Minibinder recognition of an L,D-transpeptidase domain protein

The target is an Alicyclobacillaceae protein containing an L,D-transpeptidase (L,D-TPase) catalytic domain. Its binding site combines the edge of a β-strand with neighbouring loops that carry aromatic, aliphatic and charged side chains.

Target sequence: MNLRSAFLIGFFLLSGVTSLPASDSYIRIDKSENKLTYYYFNVPLRSFPVATGRLKEDTPIGTYGVVMMVKNPWYLKTNIAGGSPDNPLGVRWIGLDVPGTDGSKYGIHGTNRPELIGSHVSAGCVRMKNTDVTWLYDHVHPGTLVEIVD

Starting minibinder, 94 residues: QKSFAERMEKMRKKMMKKMRKNFDENGTFEGVEYSKEDKKKMKKLRKEMKKLGKKNGFDPKDREVYYRYKGKRVKFDEELQVFFMQRYPDDPDV

Co-folded model of the target and the binder:
């Protein structure tokens, strides 16, 4: 085996990893700790308590992109207007591109029940206090990567 | 008779399908044409949402919707954003 083959293999492997996380920000959600950490240029800038799925599989482990962002989301199931204190989505929706969905099913959102933050209570979404999700919304964009780990 | 929520979701899905198709064919989300029937439904649904919003102090200008498709970002205008209501999570446990 000669040195040229080793260089080609190494170059081929590097070129096979062509996309990196957005260089300015990304999010990591640790389900076991119920903690969301915001990274700016790979520095953990802020952490927030969250609520996650009741069952292990409810909040899918993986790396997703932000595909949809909605300020004052309207909760359609019971026709609760955006901005209402009764809205279970709270004041922001950050939708994720979980396979088979369009960003309207899985997301990071606020809450009208902040007392449940820190618990495994959702059907799959990641809940935050409204003040926390407002900060997060202002610091991410469509395409921000979100890593969900156990 | 279908509920307001069901009619909104149906219109949203149709609009998303047309916008994605226009982007795939023409490289833009703009200039999507809707049938006369769909335009009439959209106008009625906007009017219904406006009435519901007024009861709750909702101002459509306080709402923003951003979307990303195939690397392109878009911010929906006031007329379109009203259709992008969140239905999920739909589990009663939320």
């Amino acid at each position: 085996m000669n040195l040229r083959s080793a260089f080609l293999i190494g170059f081929f492997l590097l070129s096979g990893v062509t996309s990196l996380p957005a260089s300015d920000s990304y999010i990591r959600i640790d389900k076991s700790e119920n903690k969301l950490t915001y990274y700016y240029f790979n520095v953990p800038l802020r952490s927030f308590p969250v609520a996650t799925g009741r069952l292990k599989e409810d909040t899918p482990i993986g790396t997703y992109g932000v595909v949809m962002m909605v300020k004052n989301p309207w909760y359609l199931k019971t026709n609760i207007a955006g901005g209402s204190p009764d809205n279970p989505l709270g004041v922001r929706w950050i939708g994720l591109d979980v396979p088979g969905t369009d960003g309207s099913k899985y997301g990071i959102h606020g809450t009208n029940r902040p007392e449940l933050i820190g618990s495994h209570v959702s059907a799959g979404c990641v809940r935050m206090k409204n003040t926390d999700v407002t900060w997060l919304y202002d610091h991410v964009h469509p395409g921000t990567l979100v890593e969900i780990v156990d | 008779q279908k509920s307001f929520a069901e009619r909104m979701e149906k219109m949203r899905k149709k609009m998303m399908k047309k916008m994605r198709k226009n982007f795939d064919e023409n490289g833009t989300f703009e200039g999507v044409e809707y049938s006369k029937e769909d335009k009439k439904k959209m106008k009625k649904l906007r009017k219904e949402m406006k009435k519901l919003g007024k009861k709750n102090g909702f101002d459509p200008k306080d709402r923003e919707v951003y979307y990303r498709y195939k690397g392109k970002r878009v911010k929906f205008d006031e007329e379109l954003q009203v259709f992008f209501m969140q239905r999920y999570p739909d589990d009663p446990d939320v």

All structures and binding effects described here come from computation, and none has been measured.

In the starting model, binder E64 and Y66 pair their backbones with target K71 and M69. Binder M49, L52, F58 and M85 gather around target W74, and binder R12 forms a salt bridge with target D102. Each step is compared with the template, meaning the best design up to that point. Target residues are labelled as such, and all others belong to the binder.

Step 1. The F58I variant is compared with the template, and its predicted binding is worse. F58 lies in a loop and rests against target W74. Isoleucine is also hydrophobic but lacks a flat ring, which may matter beside tryptophan. The variant has no reliable bound model, so this remains conjecture, and F58 stays.

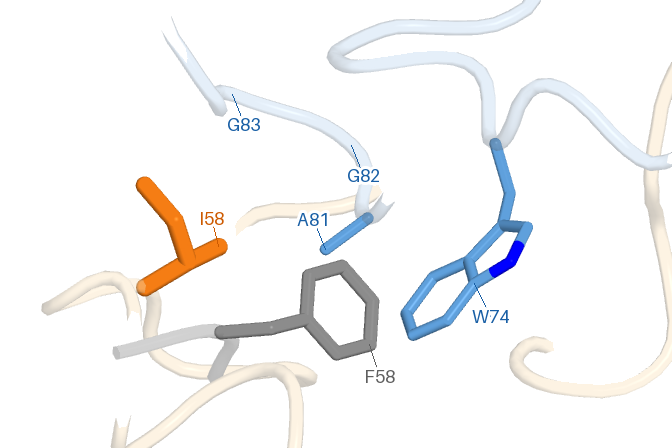
F58I near target W74, A81, G82 and G83, with the old side chain gray, the new one orange and target residues blue. Only one of the repeated predictions is pictured each time, with dashes for its possible hydrogen bonds; a bond that most other predictions lack is treated as absent in the text.

Step 2. One would expect R87E to bind about as tightly as the template. In this pose, loop residue R87 only grazes target S104, which may explain why reversing its charge matters little. The variant cannot be placed on the target with confidence, and it is not adopted.

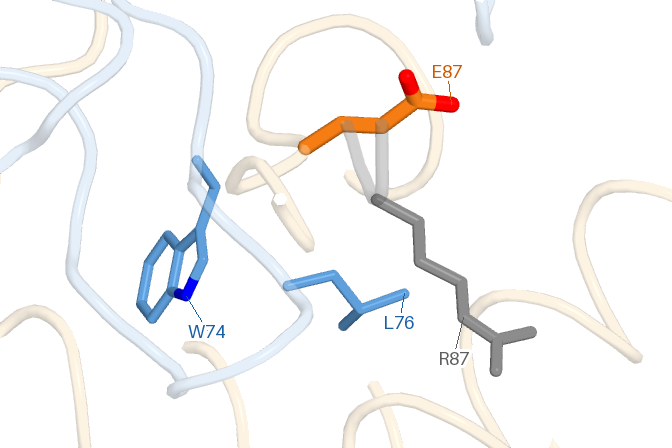
R87E laid onto the template's pose, with target W74 and L76.

Step 3. With Q86M+D91M+D93Q, binding is predicted to be essentially untouched. The pose shifts as these loop residues trade contacts. M86 loses glutamine's hydrogen bond to target W93, still packs against target L89 and W93, and forms backbone bonds with target W74 and L76. Position 91 moves from target A123 to target Y75, and position 93 loses its backbone bond to target R127. Gains and losses may cancel, and the template stands.

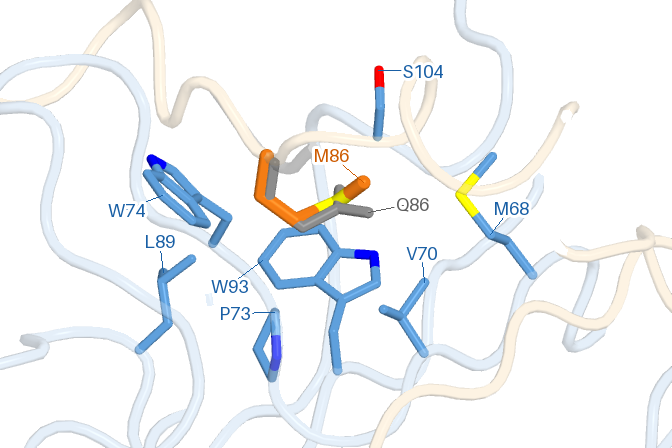
Q86M among target P73, W74, L89, W93 and S104.

Step 4. M85W weakens predicted affinity for the target. M85, in helix 3, lies against target W74 and L76. A flexible methionine can adapt to such neighbours, whereas a rigid indole may be too bulky, although no dependable pose is available to show this. Methionine is retained.

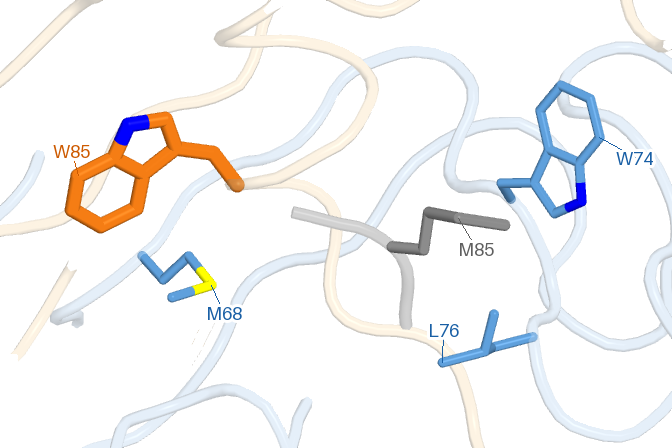
M85W laid onto the template's pose, with target M68, W74 and L76.

Step 5. Set against the template, R73T is predicted to bind far better. R73, in strand 2, only brushes target H141 and P142, whereas threonine packs against that proline. Elsewhere, R63 gains a hydrogen bond to the backbone of target N72, E64 gains one to target Y137, and R68 meets target V67. Short, β-branched threonine suits a strand and may help the binder's sheet settle along the target. R73T enters the template.

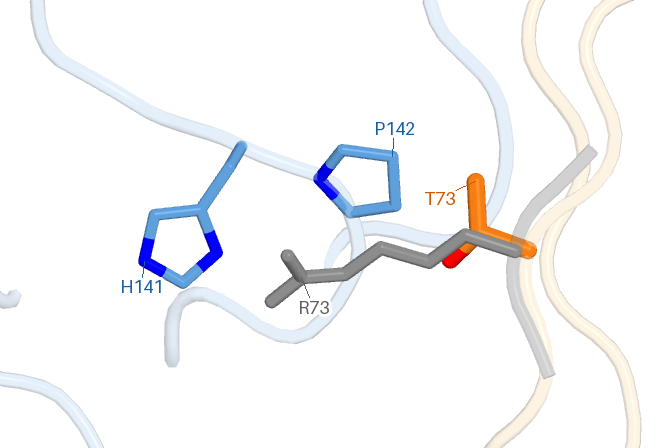
R73T beside target H141 and P142.

Step 6. The A5N variant is expected to bind more weakly than the template. A5, in helix 1, touches target L76. Asparagine keeps that contact and adds hydrogen bonds to target N79 and the backbone of target L76. These may not repay the cost of stripping water from an amide and replacing a good helix former. Alanine stays.

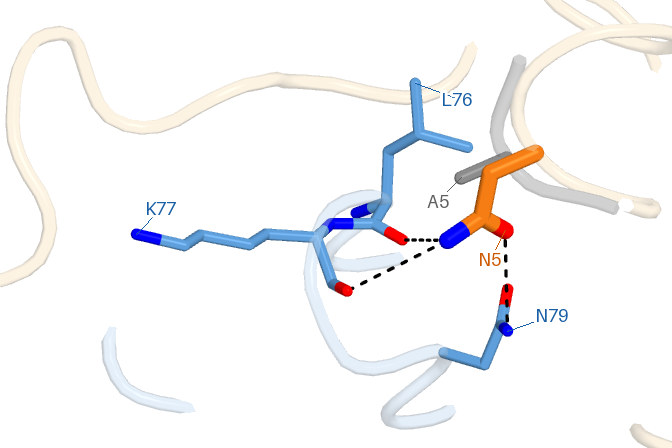
A5N with target L76, K77 and N79.

Step 7. If V65F were made, modelled binding would be compromised. V65, in strand 1, sits against target V70. Phenylalanine reaches target M68 as well, but R63 loses its hydrogen bond to target N72. The larger ring plausibly disturbs the fit beside the paired strands, and the template keeps valine.

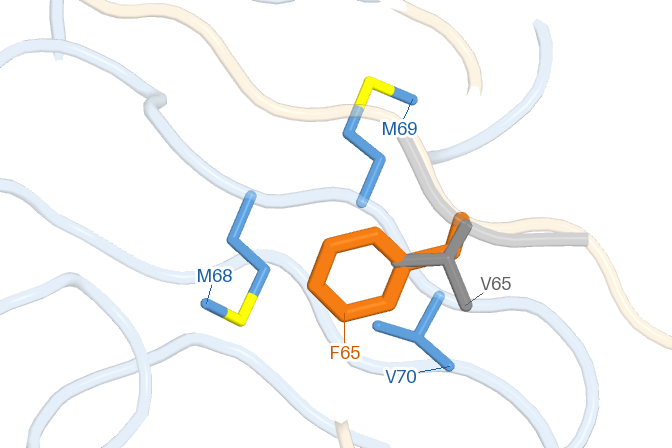
V65F with target M68, M69 and V70, the old binder laid onto the new pose.

Step 8. R63S greatly improves predicted affinity. In the loop before strand 1, arginine bonds to the backbone of target N72. Serine bonds to the backbones of target K71 and N72 and also to target W74, suggesting that a small hydroxyl side chain fits this corner more closely. The pose shifts, bringing M49 onto target L76, L52 onto target N79 and P60 onto target W74, while some contacts lapse, including Y66 packing against target M69. R63S joins R73T in the template.

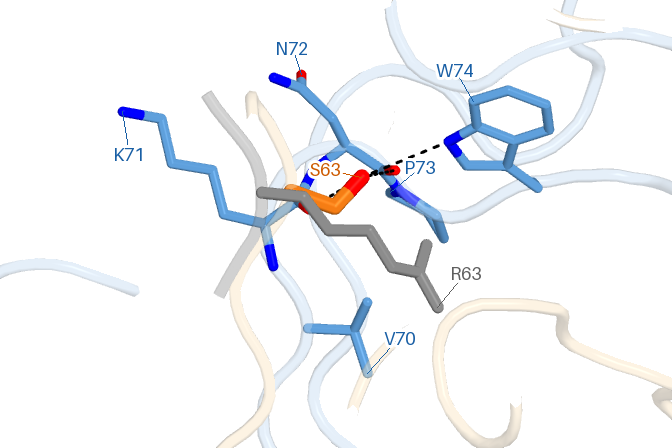
R63S alongside target K71, N72, P73 and W74.

Step 9. D90V is weighed against the template, and its computed binding is worse. Loop residue D90 scarcely reaches target K105 and A123. Valine makes a backbone bond with target K105 and packs against target K105, Y106 and G124. However, F58 leaves target G83 and S84 for target W74, which P60 no longer touches. The local gain may come at the expense of fit elsewhere, and D90 is kept.

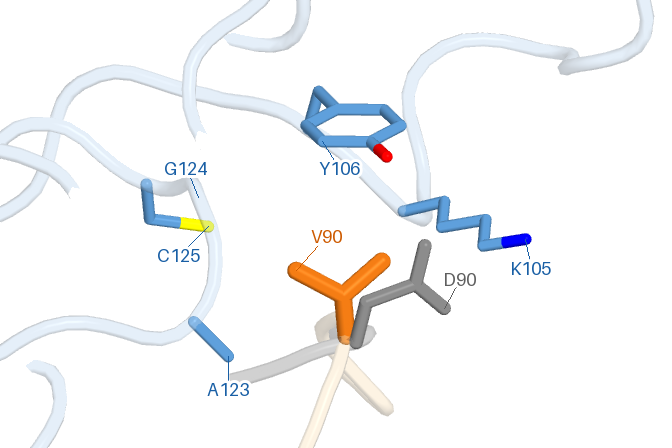
D90V near target K105, Y106, A123 and G124.

Step 10. One would expect F84V to hold the target less tightly than the template does. F84, in helix 3, has only glancing contact with target M68 and V70, and valine makes no lasting contact. M49 also loses target L76, and L52 loses target N79. These remote changes suggest that the ring supports the binder's own packing. The mutation is set aside.

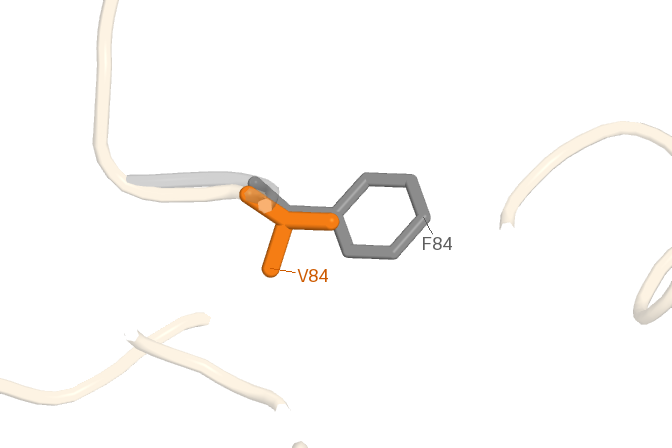
F84V, with no target residue near enough to be drawn.

Step 11. With D59I+D90A+D91S, binding is predicted to be severely compromised. Of these loop aspartates, D91 is the most engaged: it packs against target S122 and A123, bonds to the latter's backbone and forms a salt bridge with target R127. Serine merely skims that surface. A90 meets target K105, I59 has no stable partner, and the pose shifts, drawing F4 and A5 off target L76. The lost charge pair is a plausible cause, but the mutations are not separated. None is kept.

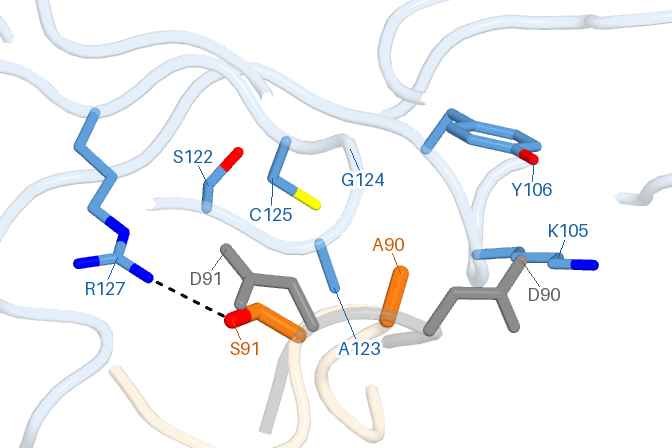
D91S and D90A with target K105, S122, A123 and R127.

Step 12. F84Y lowers predicted affinity. Tyrosine, like phenylalanine, hardly reaches target V70, and Y66 regains packing against target M69, so the contacts do not explain the loss. Since both valine and tyrosine fare worse, this helix 3 position may need a large, wholly nonpolar side chain. F84 remains.

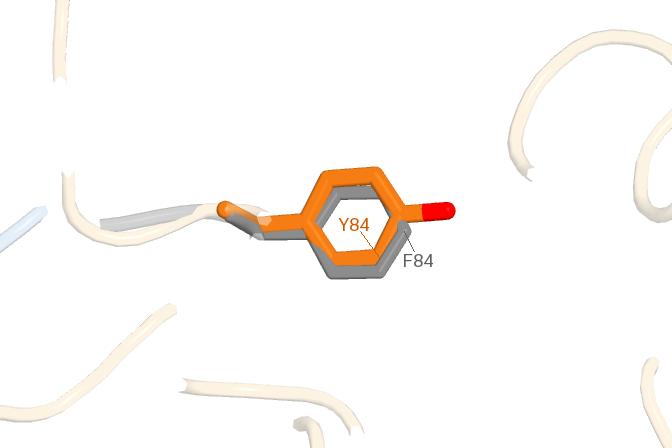
F84Y, with no target residue within drawing distance.

Step 13. Compared with the template, M16F+M49Y+D62E is predicted to bind worse. In helix 1, F16 packs against target M68 and D102, which methionine only grazes. In helix 2, Y49 keeps target W74 but loses target L76, while loop residue E62 preserves the backbone bond to target N72. Tyrosine may span the two hydrophobic side chains less well than methionine, though any of the mutations could be responsible. The template is unchanged.

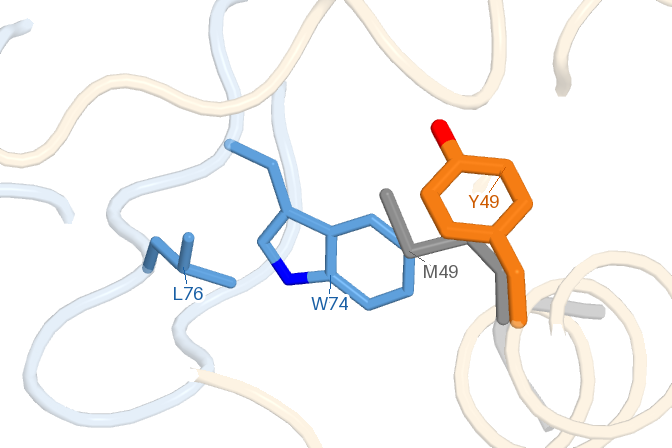
M49Y beside target W74 and L76.

Step 14. G53M is expected to bind about as tightly as the template. Methionine extends from helix 2 to pack against target W74, which glycine hardly touches. N56 gains contact with target W74 and A81, but F58 leaves target A81, G83 and S84. The added bulk seems to redistribute packing without net benefit, and glycine stays.

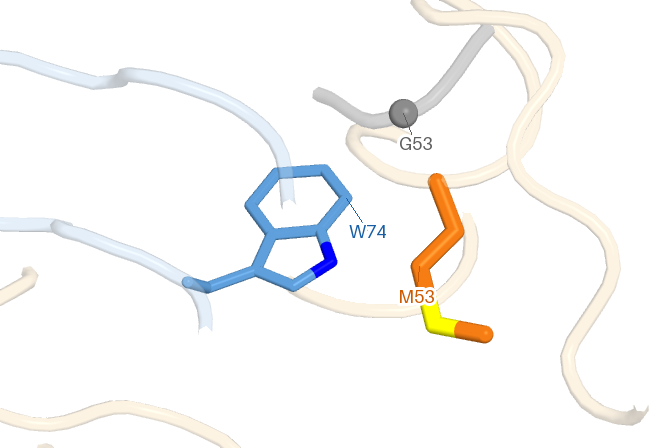
G53M next to target W74.

Step 15. If R87L+Y88Q+V94Q were made, modelled binding would improve. In the present template, R87 lies against target M68, L89, W93 and S104. Leucine exchanges target M68 for target V70 and P73, keeps the backbone bond to target W74, and removes a charge from a largely nonpolar patch. Further along the loop, Q88 adds a backbone bond to target K77, Q94 rests on target P88, and D90 gains a salt bridge with target K77. No single mutation can be credited, and all three enter the template.

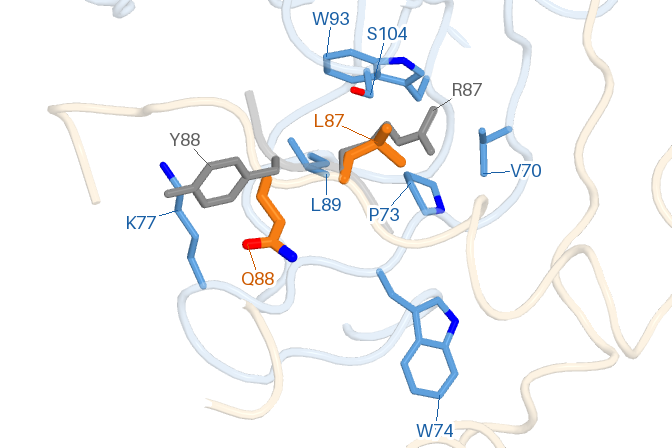
R87L and Y88Q among target V70, P73, W74, K77, L89 and W93.

Step 16. L87A leaves predicted affinity about as it is. Alanine retains the backbone bond to target W74 and the contact with target W93, but gives up leucine's other packing. Nearby, Q88 gains a backbone bond with target S104, and P89 reaches target C125. Leucine's bulk thus appears dispensable, perhaps because the loop adjusts. The template keeps L87.

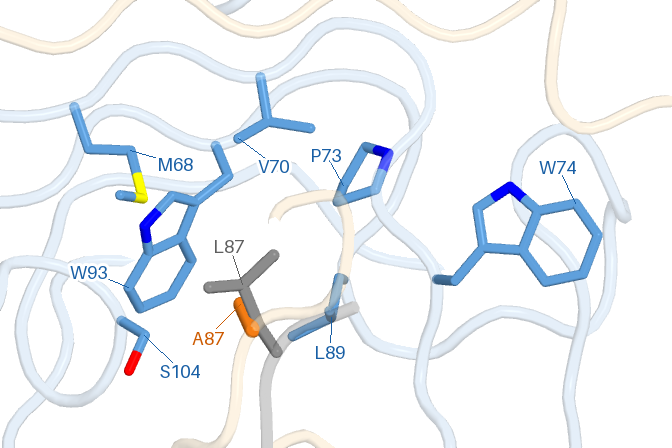
L87A with target V70, P73, W74, L89, W93 and S104.

Step 17. P60W+E64Y+D91L is assessed against the template, and its predicted binding is far worse. W60 loses proline's contact with target W74. Y64 pairs its backbone with target M69 in place of target K71, suggesting that strand 1 slips out of register. L91 trades the salt bridge with target R127 for packing against target Y75 and P88. Each change could be costly, their shares are unknown, and none is carried forward.

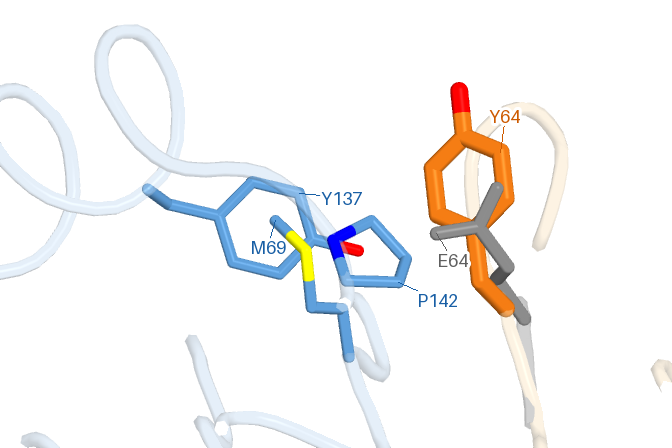
E64Y with target M69, Y137 and P142, the old binder laid onto the new pose.

Step 18. One would expect P89M to bind much as the template does. Loop residue P89 lies against target Y75, L89 and W93. Methionine keeps the latter two contacts and makes a backbone bond to target Y75, while Q88 moves from target K77 to target L76. Either nonpolar side chain seems to serve, and proline is retained.

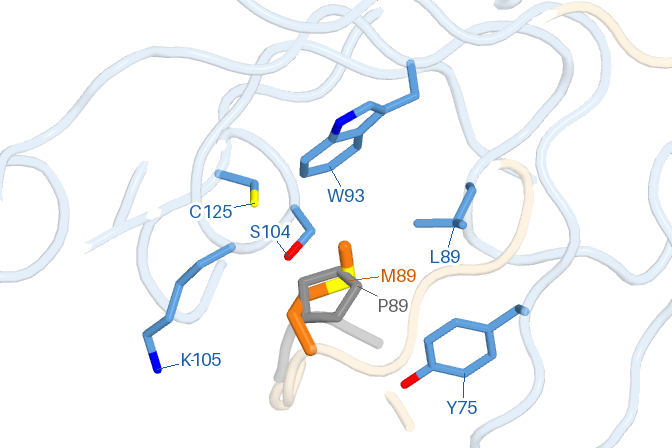
P89M near target Y75, L89 and W93.

The best design overall carries R63S+R73T+R87L+Y88Q+V94Q. It is predicted to bind far better than the starting design, and its interface is modelled with confidence.

Final sequence: QKSFAERMEKMRKKMMKKMRKNFDENGTFEGVEYSKEDKKKMKKLRKEMKKLGKKNGFDPKDSEVYYRYKGKTVKFDEELQVFFMQLQPDDPDQ

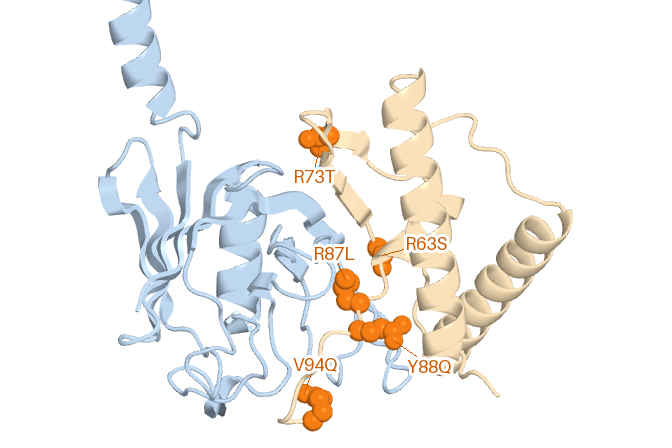
The whole final complex, with the target pale blue, the binder pale orange and the side chains that differ from the start as orange spheres.

The predictions favor a binder that extends the target's sheet, with E64, Y66 and R68 pairing their backbones with target K71, M69 and V67. Compact side chains are preferred around this pairing: serine at 63 for hydrogen bonding, valine at 65 against target V70, and threonine at 73 against target P142. The largest predicted gains come from replacing arginine at 63 and 73.

Around target W74 and L76 and the adjoining loop, the models favor nonpolar cover from alanine at 5, flexible methionines at 49 and 85, and phenylalanine at 58, with F84 possibly supporting the fold. Positions 87 and 89 face target W93 and accept nonpolar side chains of different sizes. Aspartates at 90, 91 and 93 complement target K77 and R127 in the final pose, although a variant replacing the last two is tolerated in the starting design.

The predictions argue against larger aromatics at 65 and 85, asparagine at 5, replacement of F84, and combinations that shift the strand pairing or break the salt bridge from D91 to target R127. They favor keeping the strand, the nonpolar cover and the acidic tail seated together over adding contacts at any one position.